# Fitting a minibinder to a Bradyrhizobium DUF3658 protein

The binder covers a patch of helices and loops on a DUF3658 domain-containing protein from Bradyrhizobium, where charged side chains lie among nonpolar ones. All structures and binding effects described here come from computation, not experiment.

Target sequence: MNREQAEEILDHLILAARELDEAKAAAAILEDRDADVASLNAVVIRLSSELLDTIFERFPDLVPFSEFPEISSSLRWDQVQLPPTVSEAQVDEIVSSVIVRQWRKMARIVGDAVKRGGALDLKIPDEVFAARIQLLVDVGRCECQGDLRKWRHSEVRLKN

Starting design, an 89-residue minibinder with three helices: NKKRKKRFLRAARLMVNRNWDKILERAKEKGIDEEEVEAELEAIIDMIEEALEEVEEAEDEVDEEEIAAEIDEIQQGILVLIVLGLLVQ

Computed backbone of the complex, before any changes:
């Protein structure tokens, strides 16, 4: 099986898996026949997991989210160009609202900042928040542990 | 391309739906508000379904930049779940 054949099969398996999941959900309303629901669930697990696992073992880059964006950034604040609708003060306000005195993972802080910016209808990229947090550490407003460019391996807190 | 975007959206929908209960269970274990997490999951699914509708209704022409922006927003929502330890690959 080559890659193009695997992609074609995978497209069908994803759709089939959804249909089976929906059948399982529909069957769950039949509360008086647990054996029938268990049998359908066993089929769903076997067909979906074993067939998908075969493709994913041969072509790991076809795994969902295998192309997930890098959870790191080397962007610095002096390289940031904000849209006209976003001010530096707005970025500071969001970042300040998600950093606390306890150590928190950089990745969590950045994720919370993105969520809060989205709630304010501000489409500020995660890299921009990360660059601002780096600046706050550089100027002594925050402390860090680890390399801030590696969001899963660094922590930030407010400085006393 | 259009086919690859459809695959991503359909795979994302499948993964979110299959992990829904586990995500809420992990939220409970971590002391994270389950109702807030469930609202986020609903928002992610709504975005996926809307993007799929746009891609599937556009026969030969789809606004590639608009769909890419919607996919980026979906990815950011999923990234937050991963960072909070609620979704594991």
């Amino acid at each position: 099986m080559n890659r193009e054949q695997a992609e074609e099969i995978l497209d069908h398996l994803i759709l089939a898996a959804r249909e089976l999941d929906e059948a399982k959900a529909a069957a769950a309303i039949l509360e008086d026949r647990d054996a029938d629901v268990a049998s359908l669930n066993a089929v769903v697990i076997r067909l979906s997991s074993e067939l998908l696992d075969t493709i994913f073992e041969r072509f790991p880059d076809l795994v969902p989210f295998s192309e997930f964006p890098e959870i790191s950034s080397s962007l610095r604040w002096d390289q940031v160009q904000l849209p006209p609708t976003v001010s530096e003060a707005q970025v500071d306000e969001i970042v300040s609202s998600v950093i606390v005195r306890q150590w928190r993972k950089m990745a969590r802080i950045v994720g919370d900042a993105v969520k809060r910016g989205g709630a304010l209808d501000l489409k500020i990229p995660d890299e921009v928040f990360a660059a601002r947090i780096q600046l706050l550490v550089d100027v002594g407003r925050c402390e860090c542990q680890g390399d801030l460019r590696k969001w899963r391996h660094s922590e930030v807190r407010l400085k006393n | 391309n259009k086919k690859r975007k459809k695959r991503f959206l359909r795979a994302a929908r499948l993964m979110v739906n299959r992990n829904w209960d586990k995500i809420l269970e992990r939220a409970k274990e971590k002391g994270i508000d389950e109702e807030e997490v469930e609202a986020e999951l609903e928002a992610i699914i709504d975005m996926i379904e809307e993007a799929l509708e746009e891609v599937e209704e556009a026969e030969d022409e789809v606004d590639e930049e608009e769909i890419a922006a919607e996919i980026d927003e979906i990815q950011q929502g999923i990234l937050v779940l991963i960072v909070l330890g609620l979704l594991v690959q």

Each candidate mutates the baseline, the best design so far.

## 1. K30Q and L79R

What do K30Q in helix 1 and L79R in helix 3 do? Predicted binding is stronger. Binder L79 lies against target F68 and I71, whereas R79, in a shifted pose, reaches target P69 and forms a salt bridge with D126. Binder Q30 only grazes target R108, so the new charge pair is the likelier cause. Both mutations enter the baseline.

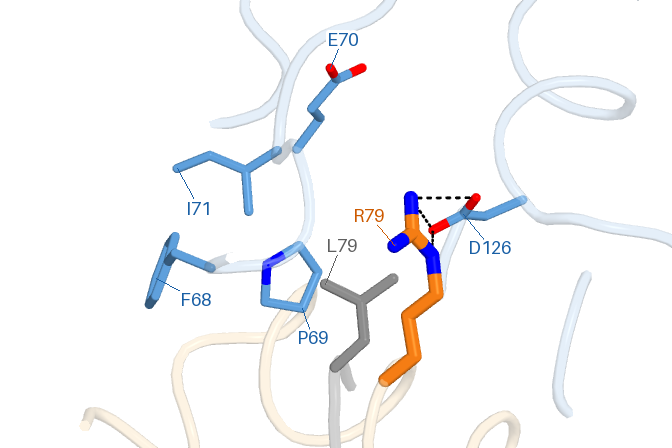
L79R near target F68, P69, I71 and D126, with the old side chain gray, the new one orange and target residues blue. Here and below, any dashes link polar atoms that lie close in one sampled model; the discussion ignores those that don't recur across predictions.

## 2. I82V and L84Y

How do I82V and L84Y in helix 3 compare? The ranking hardly moves. Binder Y84 adds a hydrogen bond to target D112, while the shorter V82 loses target P69 and a backbone hydrogen bond to R152. These effects may cancel, and the baseline stays.

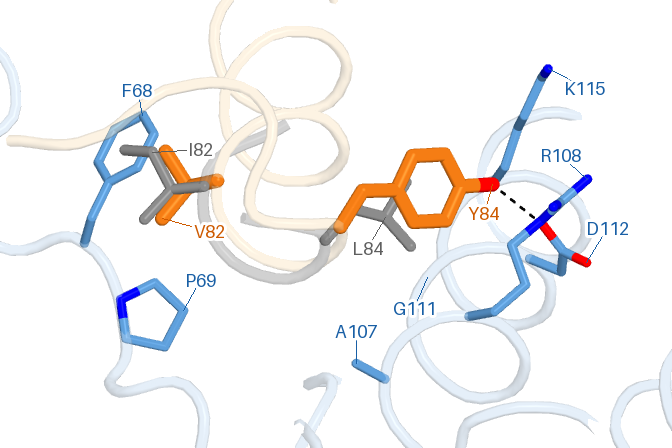
L84Y and I82V beside target F68, P69, R108 and D112.

## 3. R18F and R79Q

What follows from R18F in helix 1 and R79Q in helix 3? The predicted loss is large, and no reliable pose emerges. In the baseline, binder R18 engages target D21 and S48, and binder R79 pairs with target D126. Neither replacement can form a salt bridge, a plausible explanation.

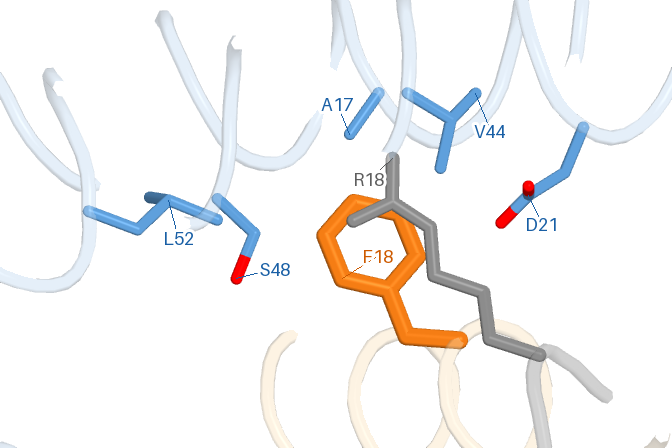
R18F with target A17, D21 and S48.

## 4. F8W and V83M

What about F8W in helix 1 and V83M in helix 3? They bring a large predicted gain. Binder W8 keeps target F65 and adds P64. Binder V83 rests on target W151, while M83 also reaches P69, V110 and G111 and makes a backbone hydrogen bond to R152. Both larger side chains seem to fill available nonpolar space, and both are carried forward.

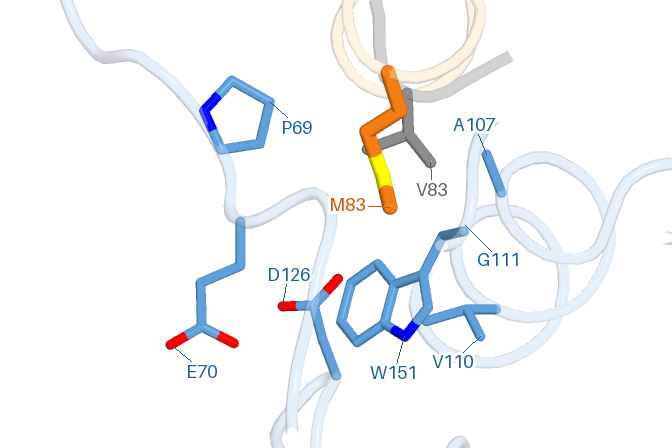
V83M among target P69, V110, G111 and W151.

## 5. R10N and I82V

How does R10N in helix 1 fare with I82V? This candidate ranks far worse. Binder position 10 still touches target L15, but V82 trades target F65 and P69 for F68. Losing a methyl group may loosen the fit against this loop, though the two mutations are not separated here.

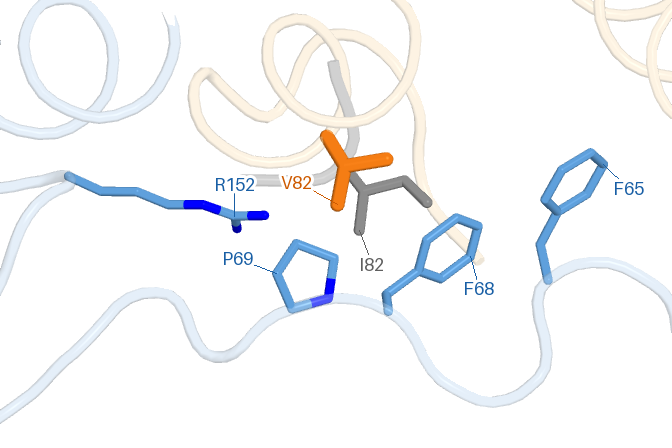
I82V near target F65, F68, P69 and R152.

## 6. I32K and I78L

What happens with I32K in a loop and I78L in helix 3? Predicted binding is much weaker. Binder K32 gains a salt bridge to target D112, but position 78 moves from target F65 to F68. The pose shifts, and binder W8 loses target P64. The new charge pair apparently cannot offset the disturbed packing.

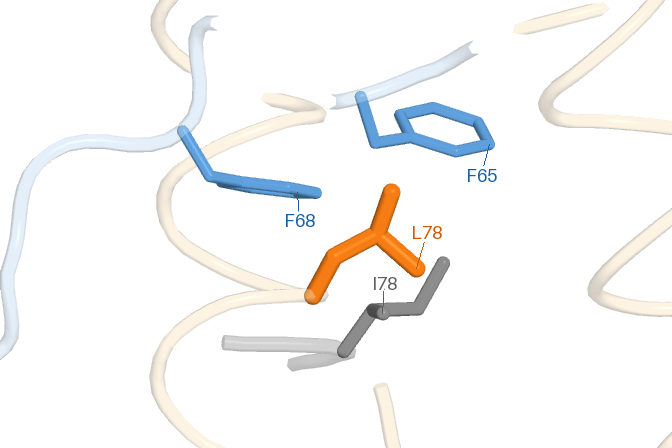
I78L beside target F65 and F68.

## 7. E40K and I82V

Where does E40K in helix 2 with I82V rank? It ranks far worse. Binder E40 skims target R108, whereas K40 finds no lasting partner, and binder E36 loses its bridges to target R104 and R108. Binder V82 gives up target F65, P69 and R152. Both looser packing and a positive charge near basic residues could contribute.

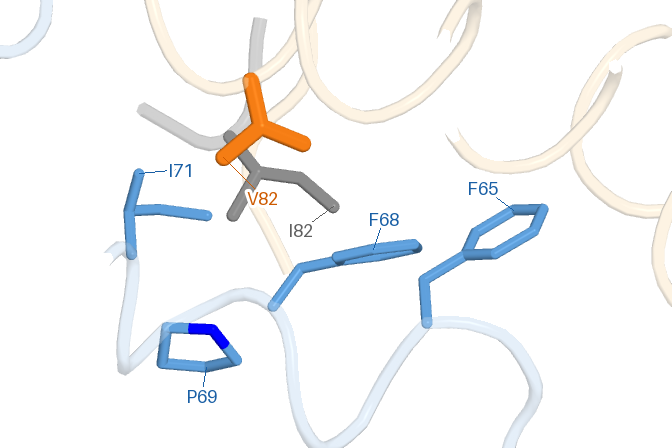
I82V with target F65, F68, P69 and I71.

## 8. M83L and Q89D

What comes of M83L in helix 3 and Q89D at the binder's tail? The result is a predicted loss. Binder L83 keeps target P69 and W151 but misses V110 and G111, perhaps lacking methionine's reach. Binder D89 loses the hydrogen bonds that glutamine makes to the backbone of target F65 and E67.

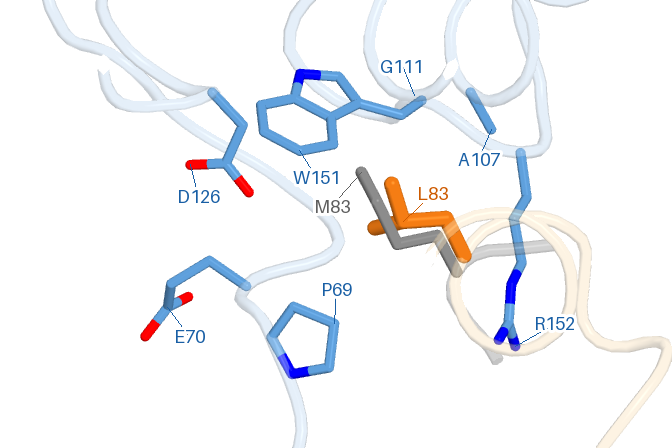
M83L amid target P69, G111, W151 and R152.

## 9. R7Y and I78D

How do R7Y in helix 1 and I78D affect the design? Predicted binding is far weaker. Binder Y7 hydrogen-bonds to the backbone of target L62 but forfeits arginine's salt bridges to E7 and D11. Binder D78 leaves target F65, and the pose shifts. A carboxylate is probably a poor partner for that aromatic ring.

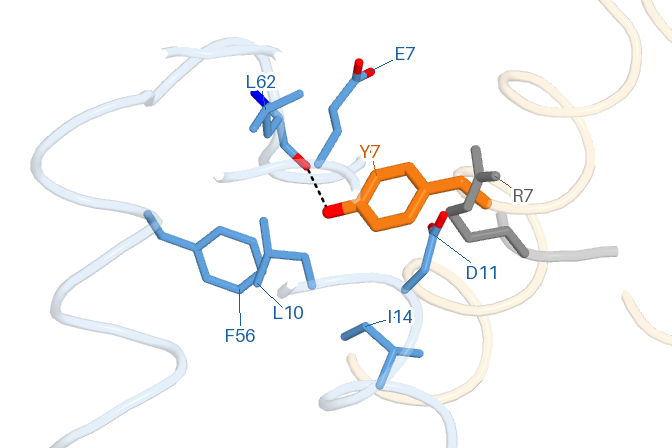
R7Y near target E7, L10, D11 and L62.

## 10. R10V and Q30E

What is the effect of R10V and Q30E, both in helix 1? The design ranks much worse. Binder V10 loses target L15, while position 30 brushes target K105 before and after. Binder K3 and R4 also lose their bridges to target E8 and E7. Helix 1 may sit less well, but these contacts do not establish why.

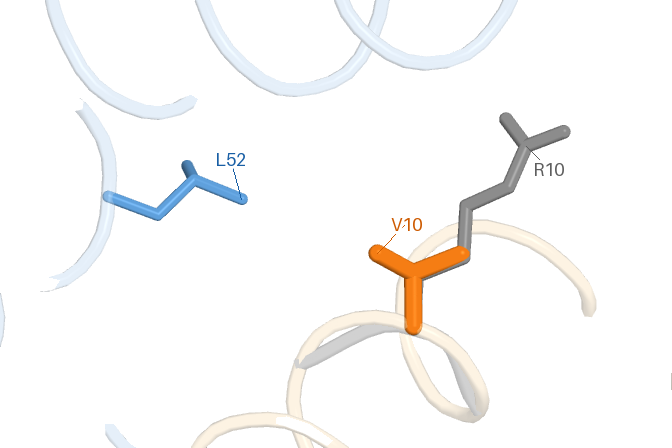
R10V with target L52, the old binder superimposed on the new pose.

## 11. E36R and Q89Y

What do E36R in helix 2 and Q89Y yield? A large predicted loss follows. Binder E36 bridges target R104 and R108, whereas R36 sits near the like charge of target K115. Binder Y89 loses glutamine's hydrogen bonds to the target backbone. Charge repulsion and a looser tail are both plausible causes.

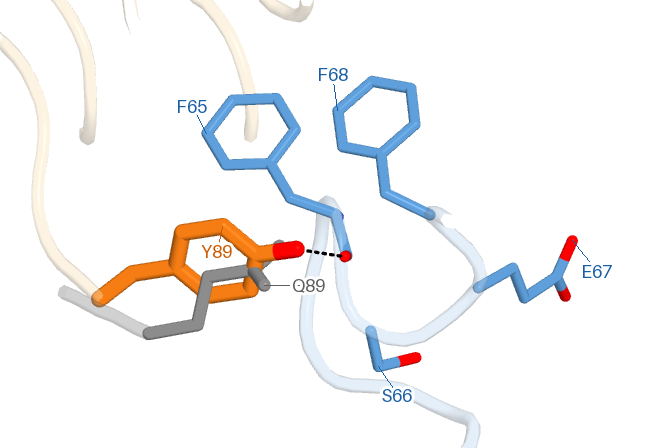
Q89Y alongside target F65, S66, E67 and F68.

## 12. R13Q and R18Y

How does helix 1 respond to R13Q and R18Y? Predicted binding is weaker. Binder Q13 removes a like-charge encounter with target R18, but also the packing there. Binder Y18 touches target S49 and gives up D21 and S48. As with phenylalanine in candidate 3, a ring seems a poor substitute for arginine's polar contacts.

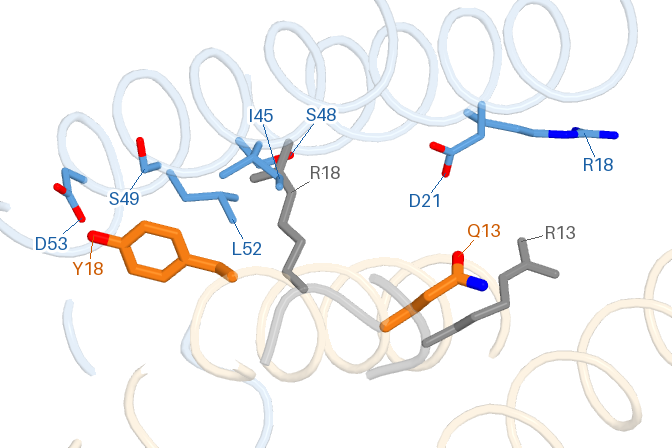
R18Y and R13Q near target R18, D21, S48 and S49.

## 13. R79L and M83V

What if R79L and M83V restore two starting residues? The candidate ranks far worse, and its pose shifts. Binder L79 returns to target F68 and I71, losing the D126 bridge. Binder V83 only skims target A107 and R108, abandoning methionine's broad contacts. This supports the value of R79 and M83 together, without dividing the credit.

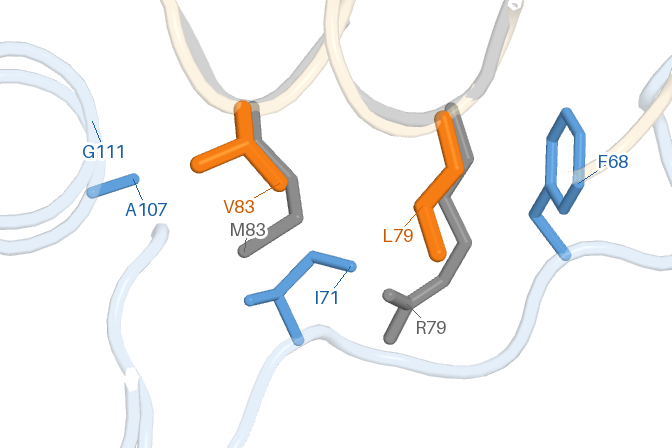
M83V and R79L with target F68, I71, A107 and G111, the old binder superimposed on the new pose.

## 14. L14T and G85Q

What results from L14T in helix 1 and G85Q just past helix 3? Predicted binding is much weaker, with no dependable pose. In the baseline, binder L14 rests on target A17 and binder G85 lies close to target R152. Threonine may shrink a nonpolar contact, or glutamine may crowd the turn, but neither can be checked without a pose.

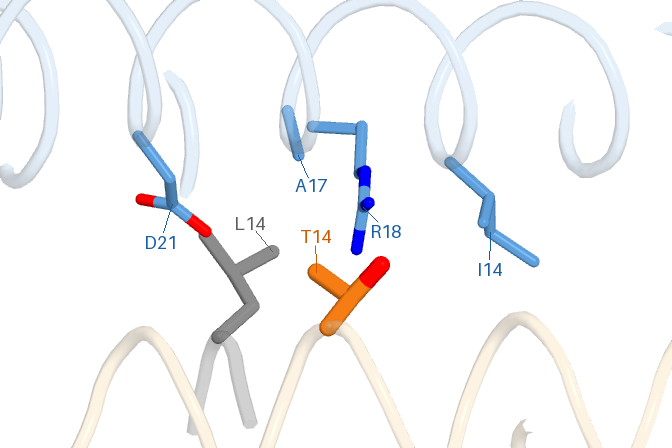
L14T beside target I14, A17, R18 and D21.

## 15. R10N and L87F

How does R10N fare with L87F in the tail loop? The pair gives a predicted gain. Binder L87 has no consistent partner, whereas F87 meets target F65, as binder I74 now does too. Binder N10 only grazes target I14 and L15. Since R10N also appears in candidate 5, a large loss, the aromatic contact is the likelier benefit. Both mutations join the baseline.

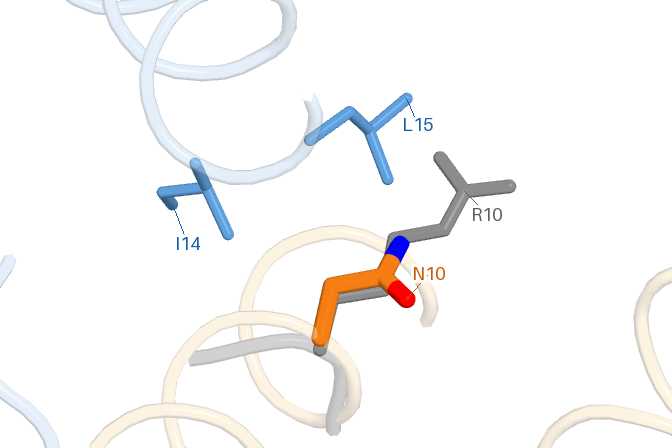
R10N next to target I14 and L15.

## 16. R13W and I82V

What does R13W do together with I82V? The design ranks worse. Binder W13 spreads over target R18, D21 and E22 without arginine's like charge. Binder V82 keeps target P69 and R152, though binder I74 loses target F65. These modest changes do not clearly explain the loss.

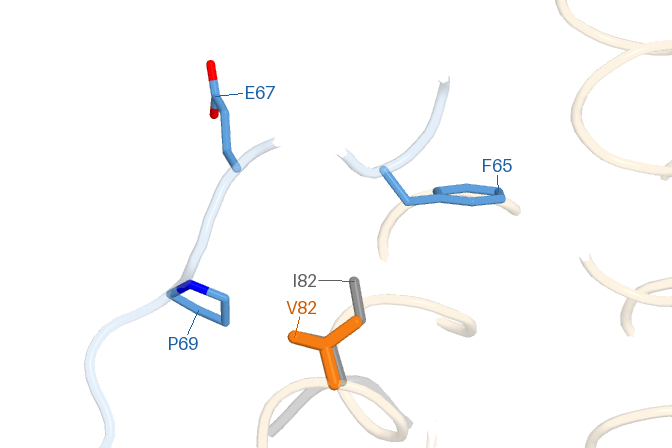
I82V near target F65, E67 and P69.

## 17. A11V and Q76V

How do A11V in helix 1 and Q76V in helix 3 turn out? They produce a large predicted loss. Binder V11 adds target I14 and F56 to alanine's contact with P64, but the pose shifts and binder K3 loses its bridges to target E8 and D11. Binder V76 loses target K115. The extra bulk at position 11 may displace the helix.

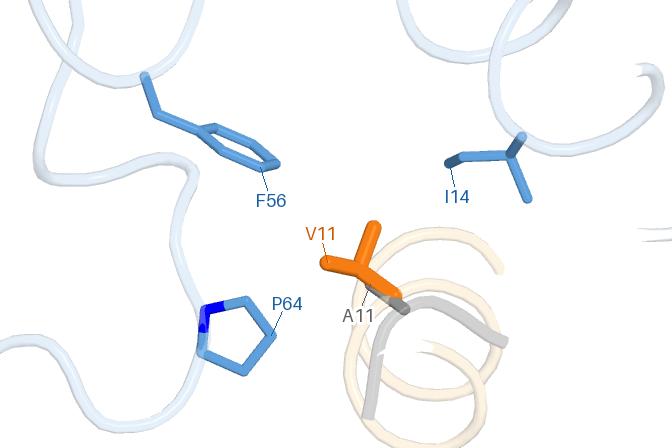
A11V among target I14, F56 and P64.

## 18. R13W and N17K

What happens when R13W accompanies N17K in helix 1? Predicted binding is essentially unchanged, so the baseline stays. Binder W13 covers target R18 and D21, and binder K17 brushes target D21, while binder R18 loses its bridge there. Tryptophan appears tolerable, which casts suspicion on I82V in candidate 16.

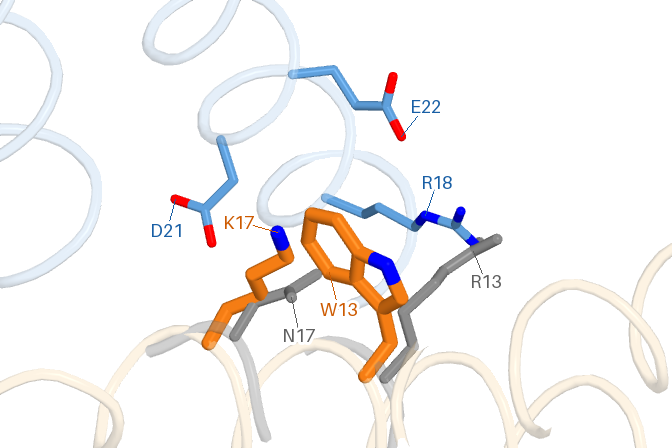
R13W and N17K by target R18, D21 and E22.

## What this target wants

Candidate 15 is the best overall, carrying F8W, R10N, K30Q, L79R, V83M and L87F. It ranks far better than the start and has a confidently predicted interface.

Final design: NKKRKKRWLNAARLMVNRNWDKILERAKEQGIDEEEVEAELEAIIDMIEEALEEVEEAEDEVDEEEIAAEIDEIQQGIRVLIMLGLFVQ

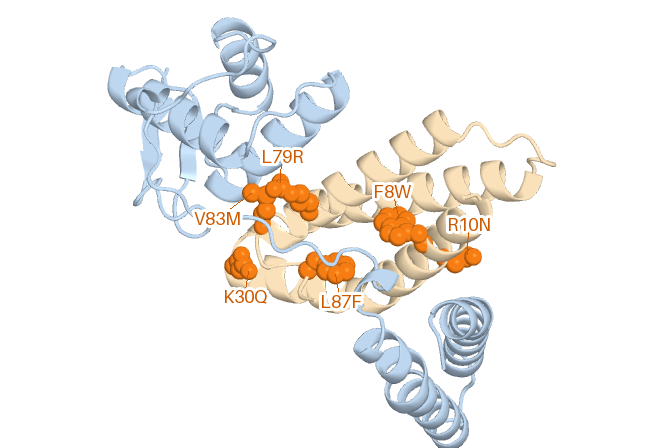
The final complex, with the target pale blue, the binder pale orange and side chains that differ from the start as orange spheres.

Because mutations come in pairs, preferences at single positions are inferences. The predictions favor nonpolar coverage of the target loop around P64, F65 and P69, supplied by binder W8, M15, I78, I82 and F87. They also favor a long, flexible methionine at binder position 83, reaching target V110, G111 and W151.

Around this core, they favor complementary charges: binder R7 for target E7 and D11, binder R18 for target D21, binder R79 for target D126, and binder E36 and E40 for target R104 and R108. Binder Q89 supplies an amide for the target loop's backbone, L14 covers target A17, and Q76 lies against target K115.

The predictions argue against positive charge at binder positions 36 and 40, rings at 7 and 18, added bulk at 11, leucine or aspartate at 78, and shorter side chains at 82 and 83.